The target, a TnsA endonuclease N-terminal domain-containing protein: MVKPSERGNYEHPKKSPFSLERYDSGWEKEYMEQLDEDPNVAKWTKNHNIRIPFVDDAGYRKNFEPDFLIEKTDGTKEIHEVKGGHLMNRDTELKMKAGQLFCEARKMKFRLITK

The starting design, a 94-residue minibinder: MEELREKLKEKLKEEGLSEEKAERFADLMMEAVEKAIKEGLITEEELRKNLKEAIKKAQVFVLSPNEVVMNFRVGDKFITNEVTEDKGVLRVRQ

A model of the two together, with the target as the first chain:
């Protein structure tokens, strides 16, 4: 059973440059396992330092760091966010829209992975 | 240092950048690494001792013709760098 608040280190990722990748929830850990097993994924990481600009619900300009940077075996790149469905709020919606725009401008795909 | 620069350039070209762009981004990355050493975030000794492994395991993501993410390990530190056409930013993690 995967717990939302679980944090830790995913050790020995098969398709990451790092000897471990930190997850911030059990859902992220499960997703890391899925990415390592997906034959269409060439490489992935959470350690990418990408900052996506958005305007929050209060009108302030902010940045967020998305969850996963992924390259598929055909060379296409994607950003995946892993969220529990109960954690959706207005700021999350604004971030997801900004993530989609960020990716569309770069011929990348943005995907929200809900649990 | 020149080994790292050339390998980064090779990886960038493998991801589809032109020779000119790959040279540009490799130079920006090397400038960021040099600045990180000057500021004490990593040491020359750490880089030198781990250079071959860092070069071998480096990963590069080309996000656009003007944006690159590079990840590699130097010793017990994990280095993540986002480089745009006009600057490189090096982040060091344990």
């Amino acid at each position: 059973m995967v717990k939302p608040s679980e944090r830790g280190n995913y050790e020995h990722p098969k398709k990451s440059p790092f000897s471990l990748e930190r997850y911030d929830s059990g859902w992220e850990k499960e997703y890391m396992e899925q990415l390592d097993e997906d034959p269409n994924v060439a490489k992935w990481t959470k350690n990418h330092n990408i900052r996506i600009p958005f305007v929050d619900d209060a009108g302030y300009r902010k940045n967020f760091e998305p969850d996963f940077l992924i390259e598929k075996t055909d060379g296409t790149k994607e950003i995946h966010e892993v969220k529990g469905g109960h954690l959706m709020n207005r700021d999350t919606e604004l971030k997801m829209k900004a993530g989609q725009l960020f990716c569309e401008a770069r011929k990348m795909k943005f995907r929200l992975i809900t649990k | 240092m020149e080994e790292l620069r050339e390998k980064l350039k090779e990886k960038l070209k493998e991801e589809g950048l032109s020779e000119e762009k790959a040279e540009r981004f490799a130079d920006l990355m090397m400038e960021a690494v040099e600045k990180a050493i000057k500021e004490g975030l990593i040491t020359e000794e750490e880089l030198r001792k781990n250079l071959k492994e860092a070069i071998k395991k480096a990963q590069v993501f080309v996000l656009s013709p003007n944006e690159v993410v590079m990840n590699f390990r130097v010793g017990d530190k994990f280095i993540t760098n986002e480089v745009t056409e006009d600057k490189g930013v090096l982040r060091v993690r344990q």

The site on the target combines strand residues, including Lys43, Thr45, Leu69, Glu71 and Lys77, with loops carrying Pro17 to Ser19, Asn47 to Arg51, and Met108. A helix adds Phe102 and Arg106. The binder faces this surface mainly with its four strands.

The structures and binding effects described here all come from computation, and none has been measured. Each round mutates the working design, the best binder so far.

## Round 1

On binder strand 1, Val62 grazes target Lys77; on strand 2, Asn71 touches target Phe18 and hydrogen-bonds to the Asn47 backbone. What does Val62→Asp/Asn71→Asp do?

Predicted binding is sharply reduced, and no reliable bound arrangement emerges. Moving carboxylates out of water may be costly, though either mutation could be responsible. The starting design stays.

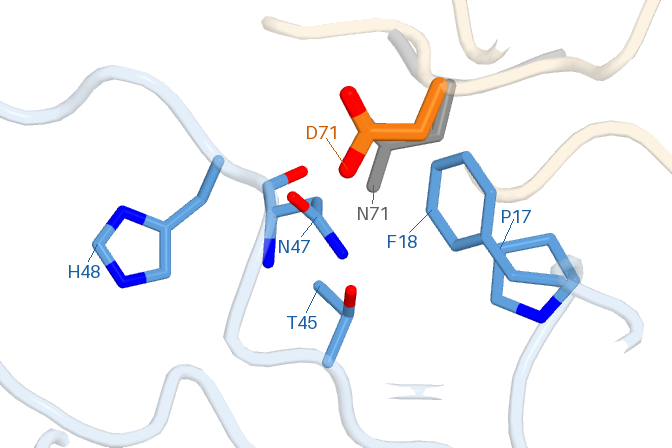
Asn71→Asp laid onto the earlier design's pose, with the old side chain gray, the new one orange, and target residues including Phe18 and Asn47 blue. Throughout, dashed lines are the polar contacts of just the one model drawn; the description keeps to bonds found in a majority of the models.

## Round 2

Binder Val69, on strand 2, lies against target His48, Ile50 and Leu69, while nearby binder Asn71 meets target Phe18 and Asn47. How does the aromatic pair Val69→Tyr/Asn71→Phe fare?

It is predicted to destabilize the complex and is set aside. The binder's placement becomes uncertain, perhaps because the rings need more room than these positions offer.

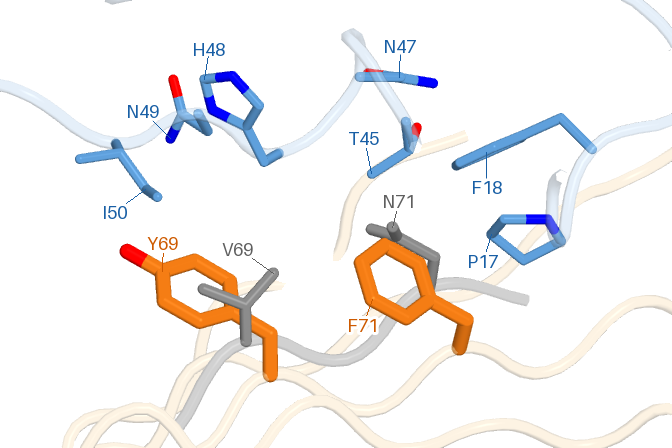
Val69→Tyr/Asn71→Phe with target Phe18, Asn47, His48 and Ile50.

## Round 3

Leu63 on binder strand 1 meets target Ile50, Leu69 and Met108, and Glu67 on strand 2 forms a salt bridge with target Arg106. What follows from Leu63→Phe/Glu67→Gly?

Predicted binding is greatly reduced, with no dependable model of the complex. Glycine cannot keep the salt bridge and tends to loosen strands, while phenylalanine may fit the nonpolar patch poorly. Neither is kept.

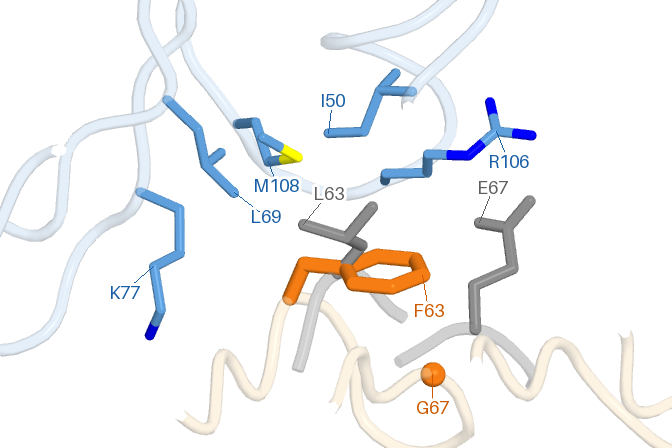
Leu63→Phe/Glu67→Gly with target Ile50, Leu69, Arg106 and Met108.

## Round 4

Binder Val69 contacts target His48, Ile50 and Leu69, and Phe78 on binder strand 3 rests against target Phe18. What should we expect of Val69→Ile/Phe78→Pro?

The pair reduces predicted binding and is dropped. Isoleucine adds bulk and proline constrains the backbone, but without a trustworthy bound structure the contacts cannot tell us which matters.

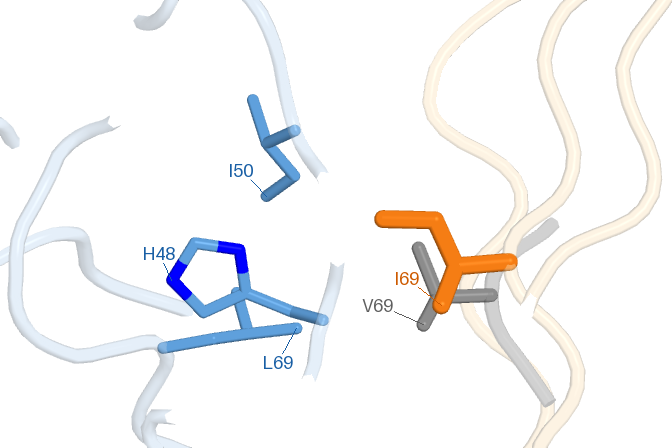
Val69→Ile with target His48, Ile50 and Leu69.

## Round 5

Thr80 on binder strand 3 lies along target Asn47, His48 and Asn49, hydrogen-bonding to the Asn47 backbone. What happens when Thr80→Val exchanges its hydroxyl for a methyl?

Predicted binding is improved, and Val80 enters the working design. The hydrogen bond goes, and valine settles against target Phe18 and Asn47. A nonpolar group of nearly the same shape probably suits the neighbouring aromatic ring better.

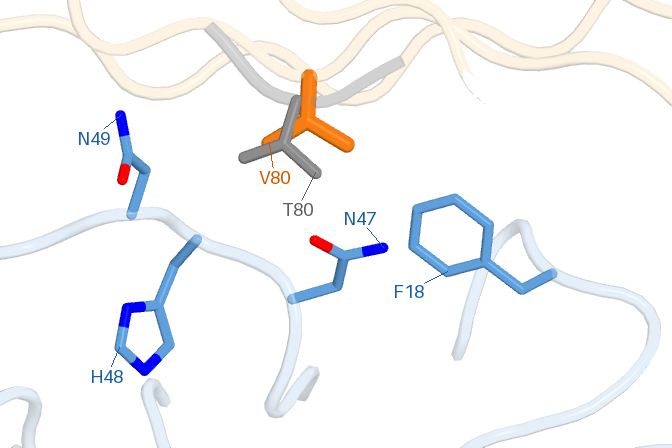
Thr80→Val with target Phe18, Asn47, His48 and Asn49.

## Round 6

Gln59 on binder strand 1 touches target Pro17 and Lys43 and hydrogen-bonds to the target's Lys15 backbone. Binder Val80 meets target Phe18 and Asn47. Where does Gln59→Ile/Val80→Tyr lead?

The pair is predicted to destabilize the complex and is not kept. Ile59 spreads across target Pro17, Lys43, Trp44, Thr45 and Leu69, but Tyr80 finds no lasting partner, and binder Val60 loses its backbone hydrogen bond to target Lys43. Such losses seem to outweigh the added packing.

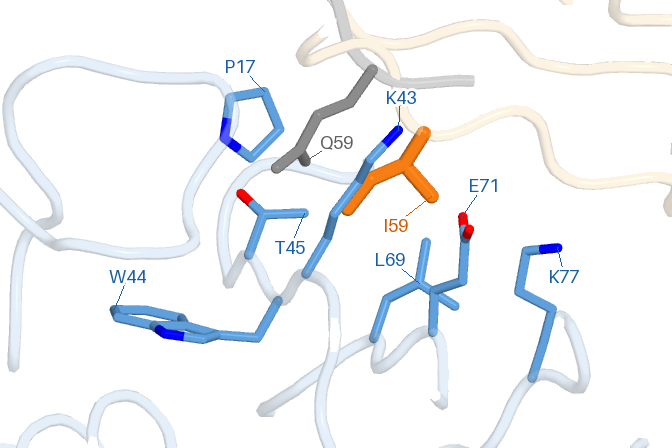
Gln59→Ile with target Pro17, Lys43, Trp44, Thr45 and Leu69.

## Round 7

Phe61 on binder strand 1 covers target Lys43, Thr45, Leu69, Ile70 and Glu71. Several of these are polar, so what comes of Phe61→Asn?

Predicted binding is strongly reduced, and the binder has no convincing placement. Phe61 stays. Its broad ring probably supplies packing, even against the carbon portions of charged side chains, that a small amide cannot replace.

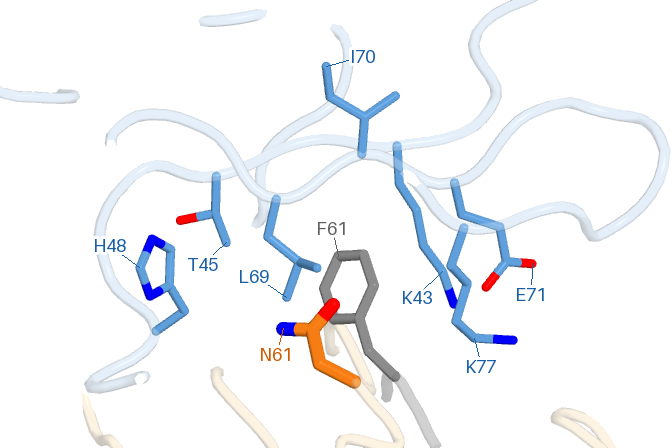
Phe61→Asn laid onto the earlier design's pose, with target Lys43, Thr45, Leu69 and Glu71.

## Round 8

Binder Asn71 and Val80, on strands 2 and 3, both contact target Phe18 and Asn47. How does the complex respond to Asn71→Met/Val80→Pro?

It is predicted to be greatly destabilized, with no clear bound geometry, and both mutations are discarded. Proline may disturb strand pairing at position 80, or the longer methionine may crowd the target's loops.

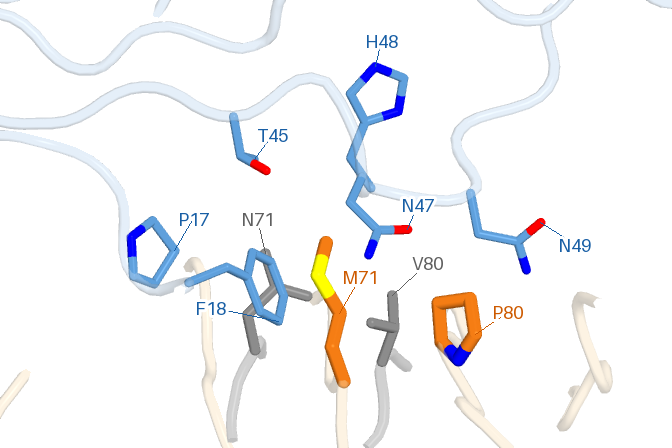
Asn71→Met/Val80→Pro with target Pro17, Phe18, Asn47 and Asn49.

## Round 9

Binder Glu67 pairs with target Arg106, while binder Val80 leans on target Phe18 and Asn47. What is the effect of the neutral, polar replacements Glu67→Gln/Val80→Ser?

They reduce predicted binding severely and leave the interface unresolved, so the working design stands. Glutamine gives up the charge attraction and serine gives up nonpolar surface; either loss could contribute.

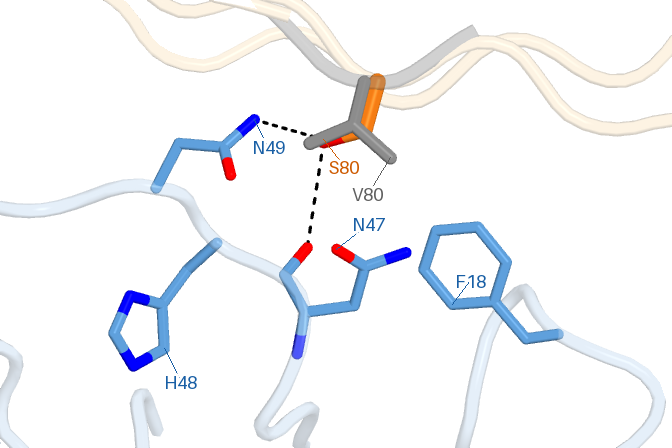
Val80→Ser with target Phe18, Asn47, His48 and Asn49.

## Round 10

Consider binder Val80 alone, still beside target Phe18 and Asn47. What does a long, charged side chain bring in Val80→Lys?

Predicted binding is reduced, so valine remains. Lysine runs along target Asn47, His48 and Asn49 but misses Phe18, much as threonine did. This supports the idea that valine's advantage lies in meeting that ring.

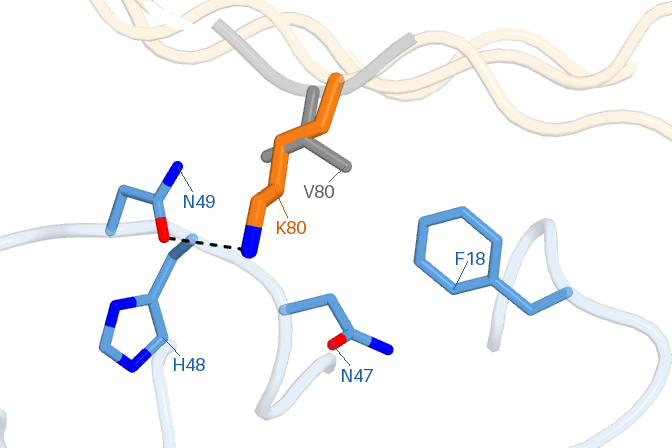
Val80→Lys with target Phe18, Asn47, His48 and Asn49.

## Round 11

Binder Phe61 spans the target's strands around Thr45 and Leu69, and binder Val69 adjoins target His48, Ile50 and Leu69. What if Phe61→Val/Val69→Ile redistributes their nonpolar bulk?

This is predicted to destabilize the complex markedly and is rejected. No credible bound model remains. Valine may be too small to replace the ring, though the isoleucine could also play a part.

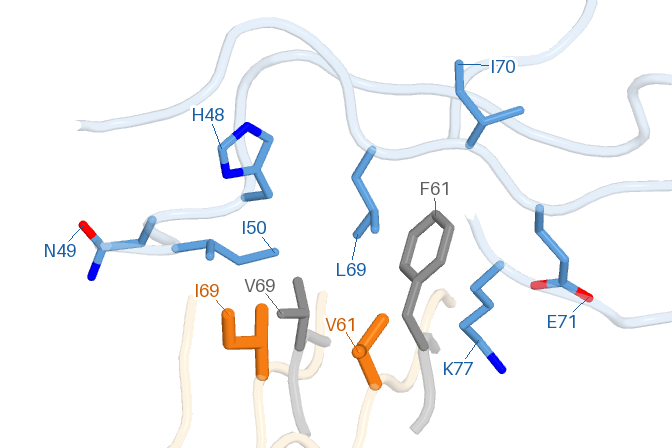
Phe61→Val/Val69→Ile with target His48, Ile50, Leu69 and Glu71.

## Round 12

Glu15 on binder helix 1 forms a salt bridge with target Lys43 but sits near the like-charged target Glu71. Binder Glu67 pairs with target Arg106. How does Glu15→Gln/Glu67→Tyr balance out?

Predicted binding is heavily reduced, the docking is uncertain, and both glutamates stay. Giving up the salt bridges plausibly costs more than any relief of repulsion returns.

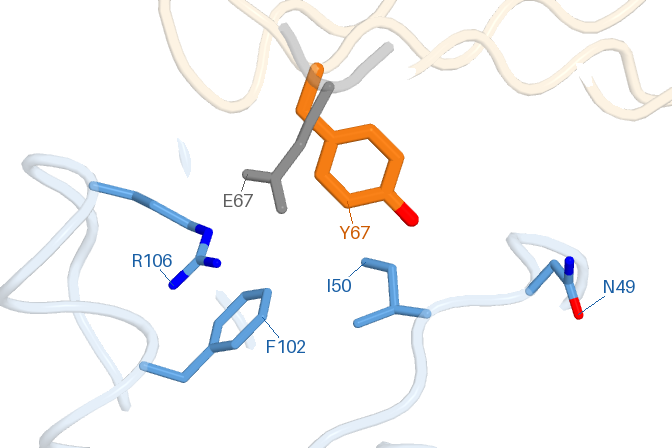
Glu67→Tyr with target Asn49, Ile50, Phe102 and Arg106.

## Round 13

Binder Gln59 reaches the target's Lys15 backbone and lies against its Pro17 and Lys43. What do we get from Gln59→Lys?

The mutation is predicted to destabilize the complex strongly, leaving no well-defined interface, and glutamine is retained. A positive charge near target Lys15 and Lys43 may be repelled.

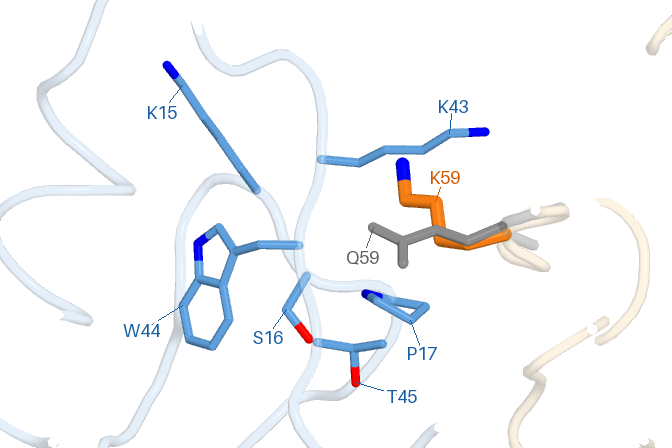
Gln59→Lys with target Lys15, Pro17 and Lys43.

## Round 14

Arg73 on binder strand 2 only brushes target Pro17, Phe18 and Ser19. Arg91 on strand 4 hydrogen-bonds to target Asn49, close to target Arg51. What does Arg73→Gln/Arg91→His do?

Predicted binding is greatly improved, and both mutations join the working design. Gln73 rests on target Phe18 and hydrogen-bonds to the backbone and side chain of Ser19. His91 keeps the bond to target Asn49 without the like-charge pairing. Binder Phe78 also reaches target Leu20, although binder Val69 loses some packing. A closer polar fit and less repulsion may both help; their shares cannot be separated.

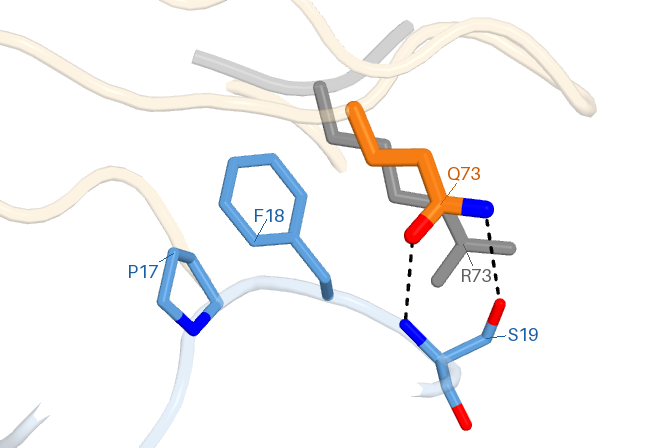
Arg73→Gln with target Pro17, Phe18 and Ser19.

## Round 15

Binder Leu63 sits among target Ile50, Leu69 and Met108, and binder Phe78 touches target Phe18 and Leu20. How does Leu63→Pro/Phe78→Met turn out?

Predicted binding is sharply reduced, with no reliable arrangement to inspect, and the pair is dropped. Proline may distort strand 1 and leave the nonpolar patch uncovered, while methionine's role is unclear.

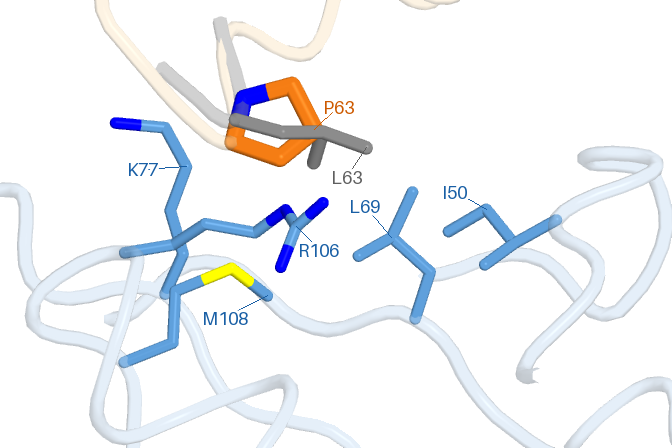
Leu63→Pro laid onto the earlier design's pose, with target Ile50, Leu69 and Met108.

## Round 16

Lys57 on binder helix 3 skims target Pro17, and binder Leu63 covers target Ile50, Leu69 and Met108. What follows from Lys57→Ile/Leu63→Gly?

The complex is predicted to be severely destabilized, its geometry is in doubt, and neither mutation is kept. Removing leucine's side chain seems the likelier cause, since Lys57 makes so little contact.

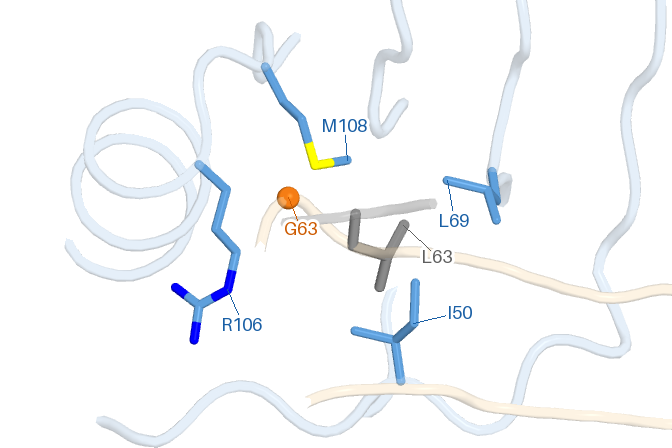
Leu63→Gly with target Ile50, Leu69, Arg106 and Met108.

## Round 17

Phe72 on binder strand 2 makes glancing contact with target Phe18, while binder Phe78 lies against target Phe18 and Leu20. What happens with Phe72→Ile/Phe78→Val?

Predicted binding is greatly reduced, so the working design stands. Ile72 has no persistent target contact, Val78 keeps only target Phe18, and binder Gln59 loses its bond to the target's Lys15 backbone. These changes do not clearly explain so large an effect; replacing Phe72 might disturb the binder's own packing.

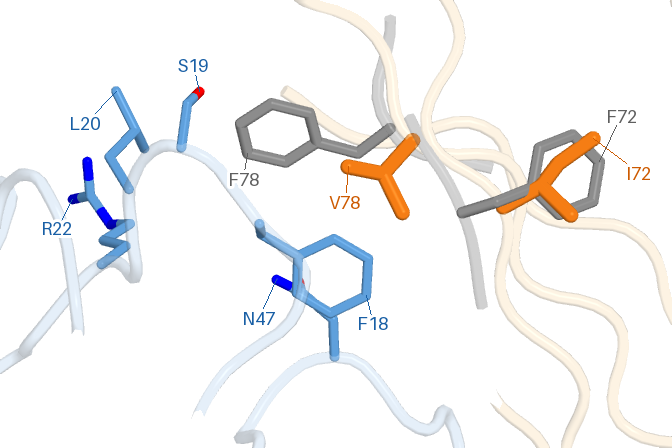
Phe72→Ile/Phe78→Val with target Phe18, Ser19 and Leu20.

## Round 18

Binder Phe61 contacts target Lys43, Thr45, Leu69, Ile70 and Glu71. Arg93 on binder strand 4 hydrogen-bonds to target Asn47 and forms a salt bridge with target Glu65. Where does Phe61→Met/Arg93→Asn take us?

It reduces predicted binding and is set aside. Met61 touches target Leu69, Glu71 and Lys77 but leaves Lys43 and Thr45. Asn93 keeps the hydrogen bond without the salt bridge. Narrower packing, the lost charge pair, or both may be responsible.

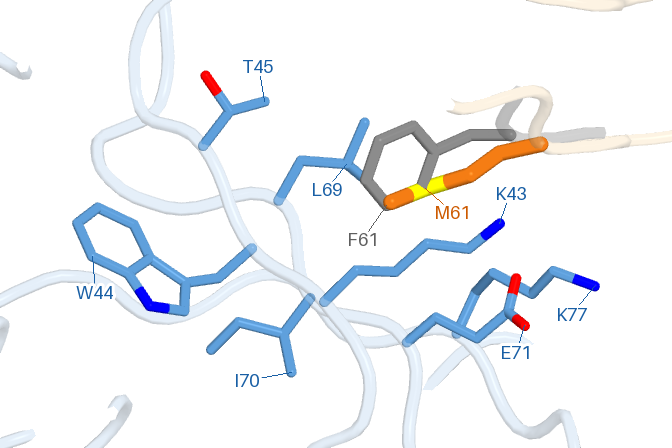
Phe61→Met with target Lys43, Thr45, Leu69, Glu71 and Lys77.

## Round 19

Binder Asn71 touches target Phe18 and hydrogen-bonds to the Asn47 backbone; binder Phe78 meets target Phe18 and Leu20. What should we expect of Asn71→Ala/Phe78→Pro?

The pair is predicted to stabilize the complex greatly, and both mutations are kept. Ala71 nestles against target Pro17 and Phe18, and Pro78 still touches Phe18. Binder Val69 regains target Ile50 and Leu69. Binder Gln59 shifts its hydrogen bond to target Lys43, which loses its salt bridge with binder Glu15.

A smaller residue at 71 may let the sheet seat more snugly. Pro78 also appears in round 4, where predicted binding is reduced, so context seems to matter, and neither mutation can claim the gain alone.

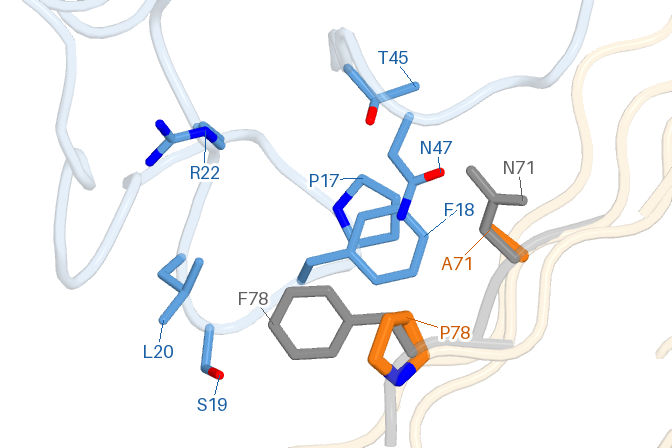
Asn71→Ala/Phe78→Pro with target Pro17, Phe18, Leu20 and Asn47.

## What does this target want?

The best design overall carries Asn71→Ala/Arg73→Gln/Phe78→Pro/Thr80→Val/Arg91→His, and its predicted binding is greatly improved over the start, with a confidently modelled interface.

Its sequence: MEELREKLKEKLKEEGLSEEKAERFADLMMEAVEKAIKEGLITEEELRKNLKEAIKKAQVFVLSPNEVVMAFQVGDKPIVNEVTEDKGVLHVRQ

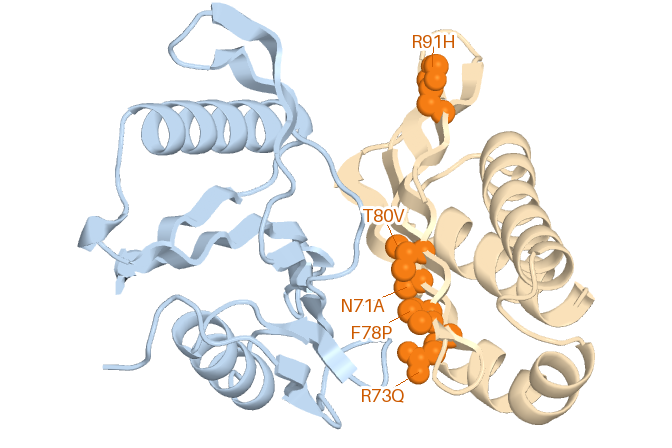
The whole final complex, with the target pale blue, the binder pale orange, and side chains that differ from the start as orange spheres.

The predictions favor a nonpolar centre in which binder Phe61, Leu63 and Val69 surround target Leu69, flanked by backbone hydrogen bonds from binder Val60 and Val62 to target Lys43 and Lys77. The case for a broad ring at 61 is the most direct, since positions 63 and 69 change only alongside others.

Around target Phe18, they favor compact nonpolar side chains on the binder: valine at 80, and alanine at 71 together with proline at 78. At the polar edges, they favor glutamine at 59 beside target Lys43, glutamate at 67 opposite target Arg106, and glutamine at 73 bonding to target Ser19, adopted together with histidine at 91.

They disfavor lysine at binder position 59 or 80 and a small polar residue at 61. Paired mutations also suggest avoiding glycine or proline at 63, extra bulk at 69 or 71, and loss of the negative charge at 67.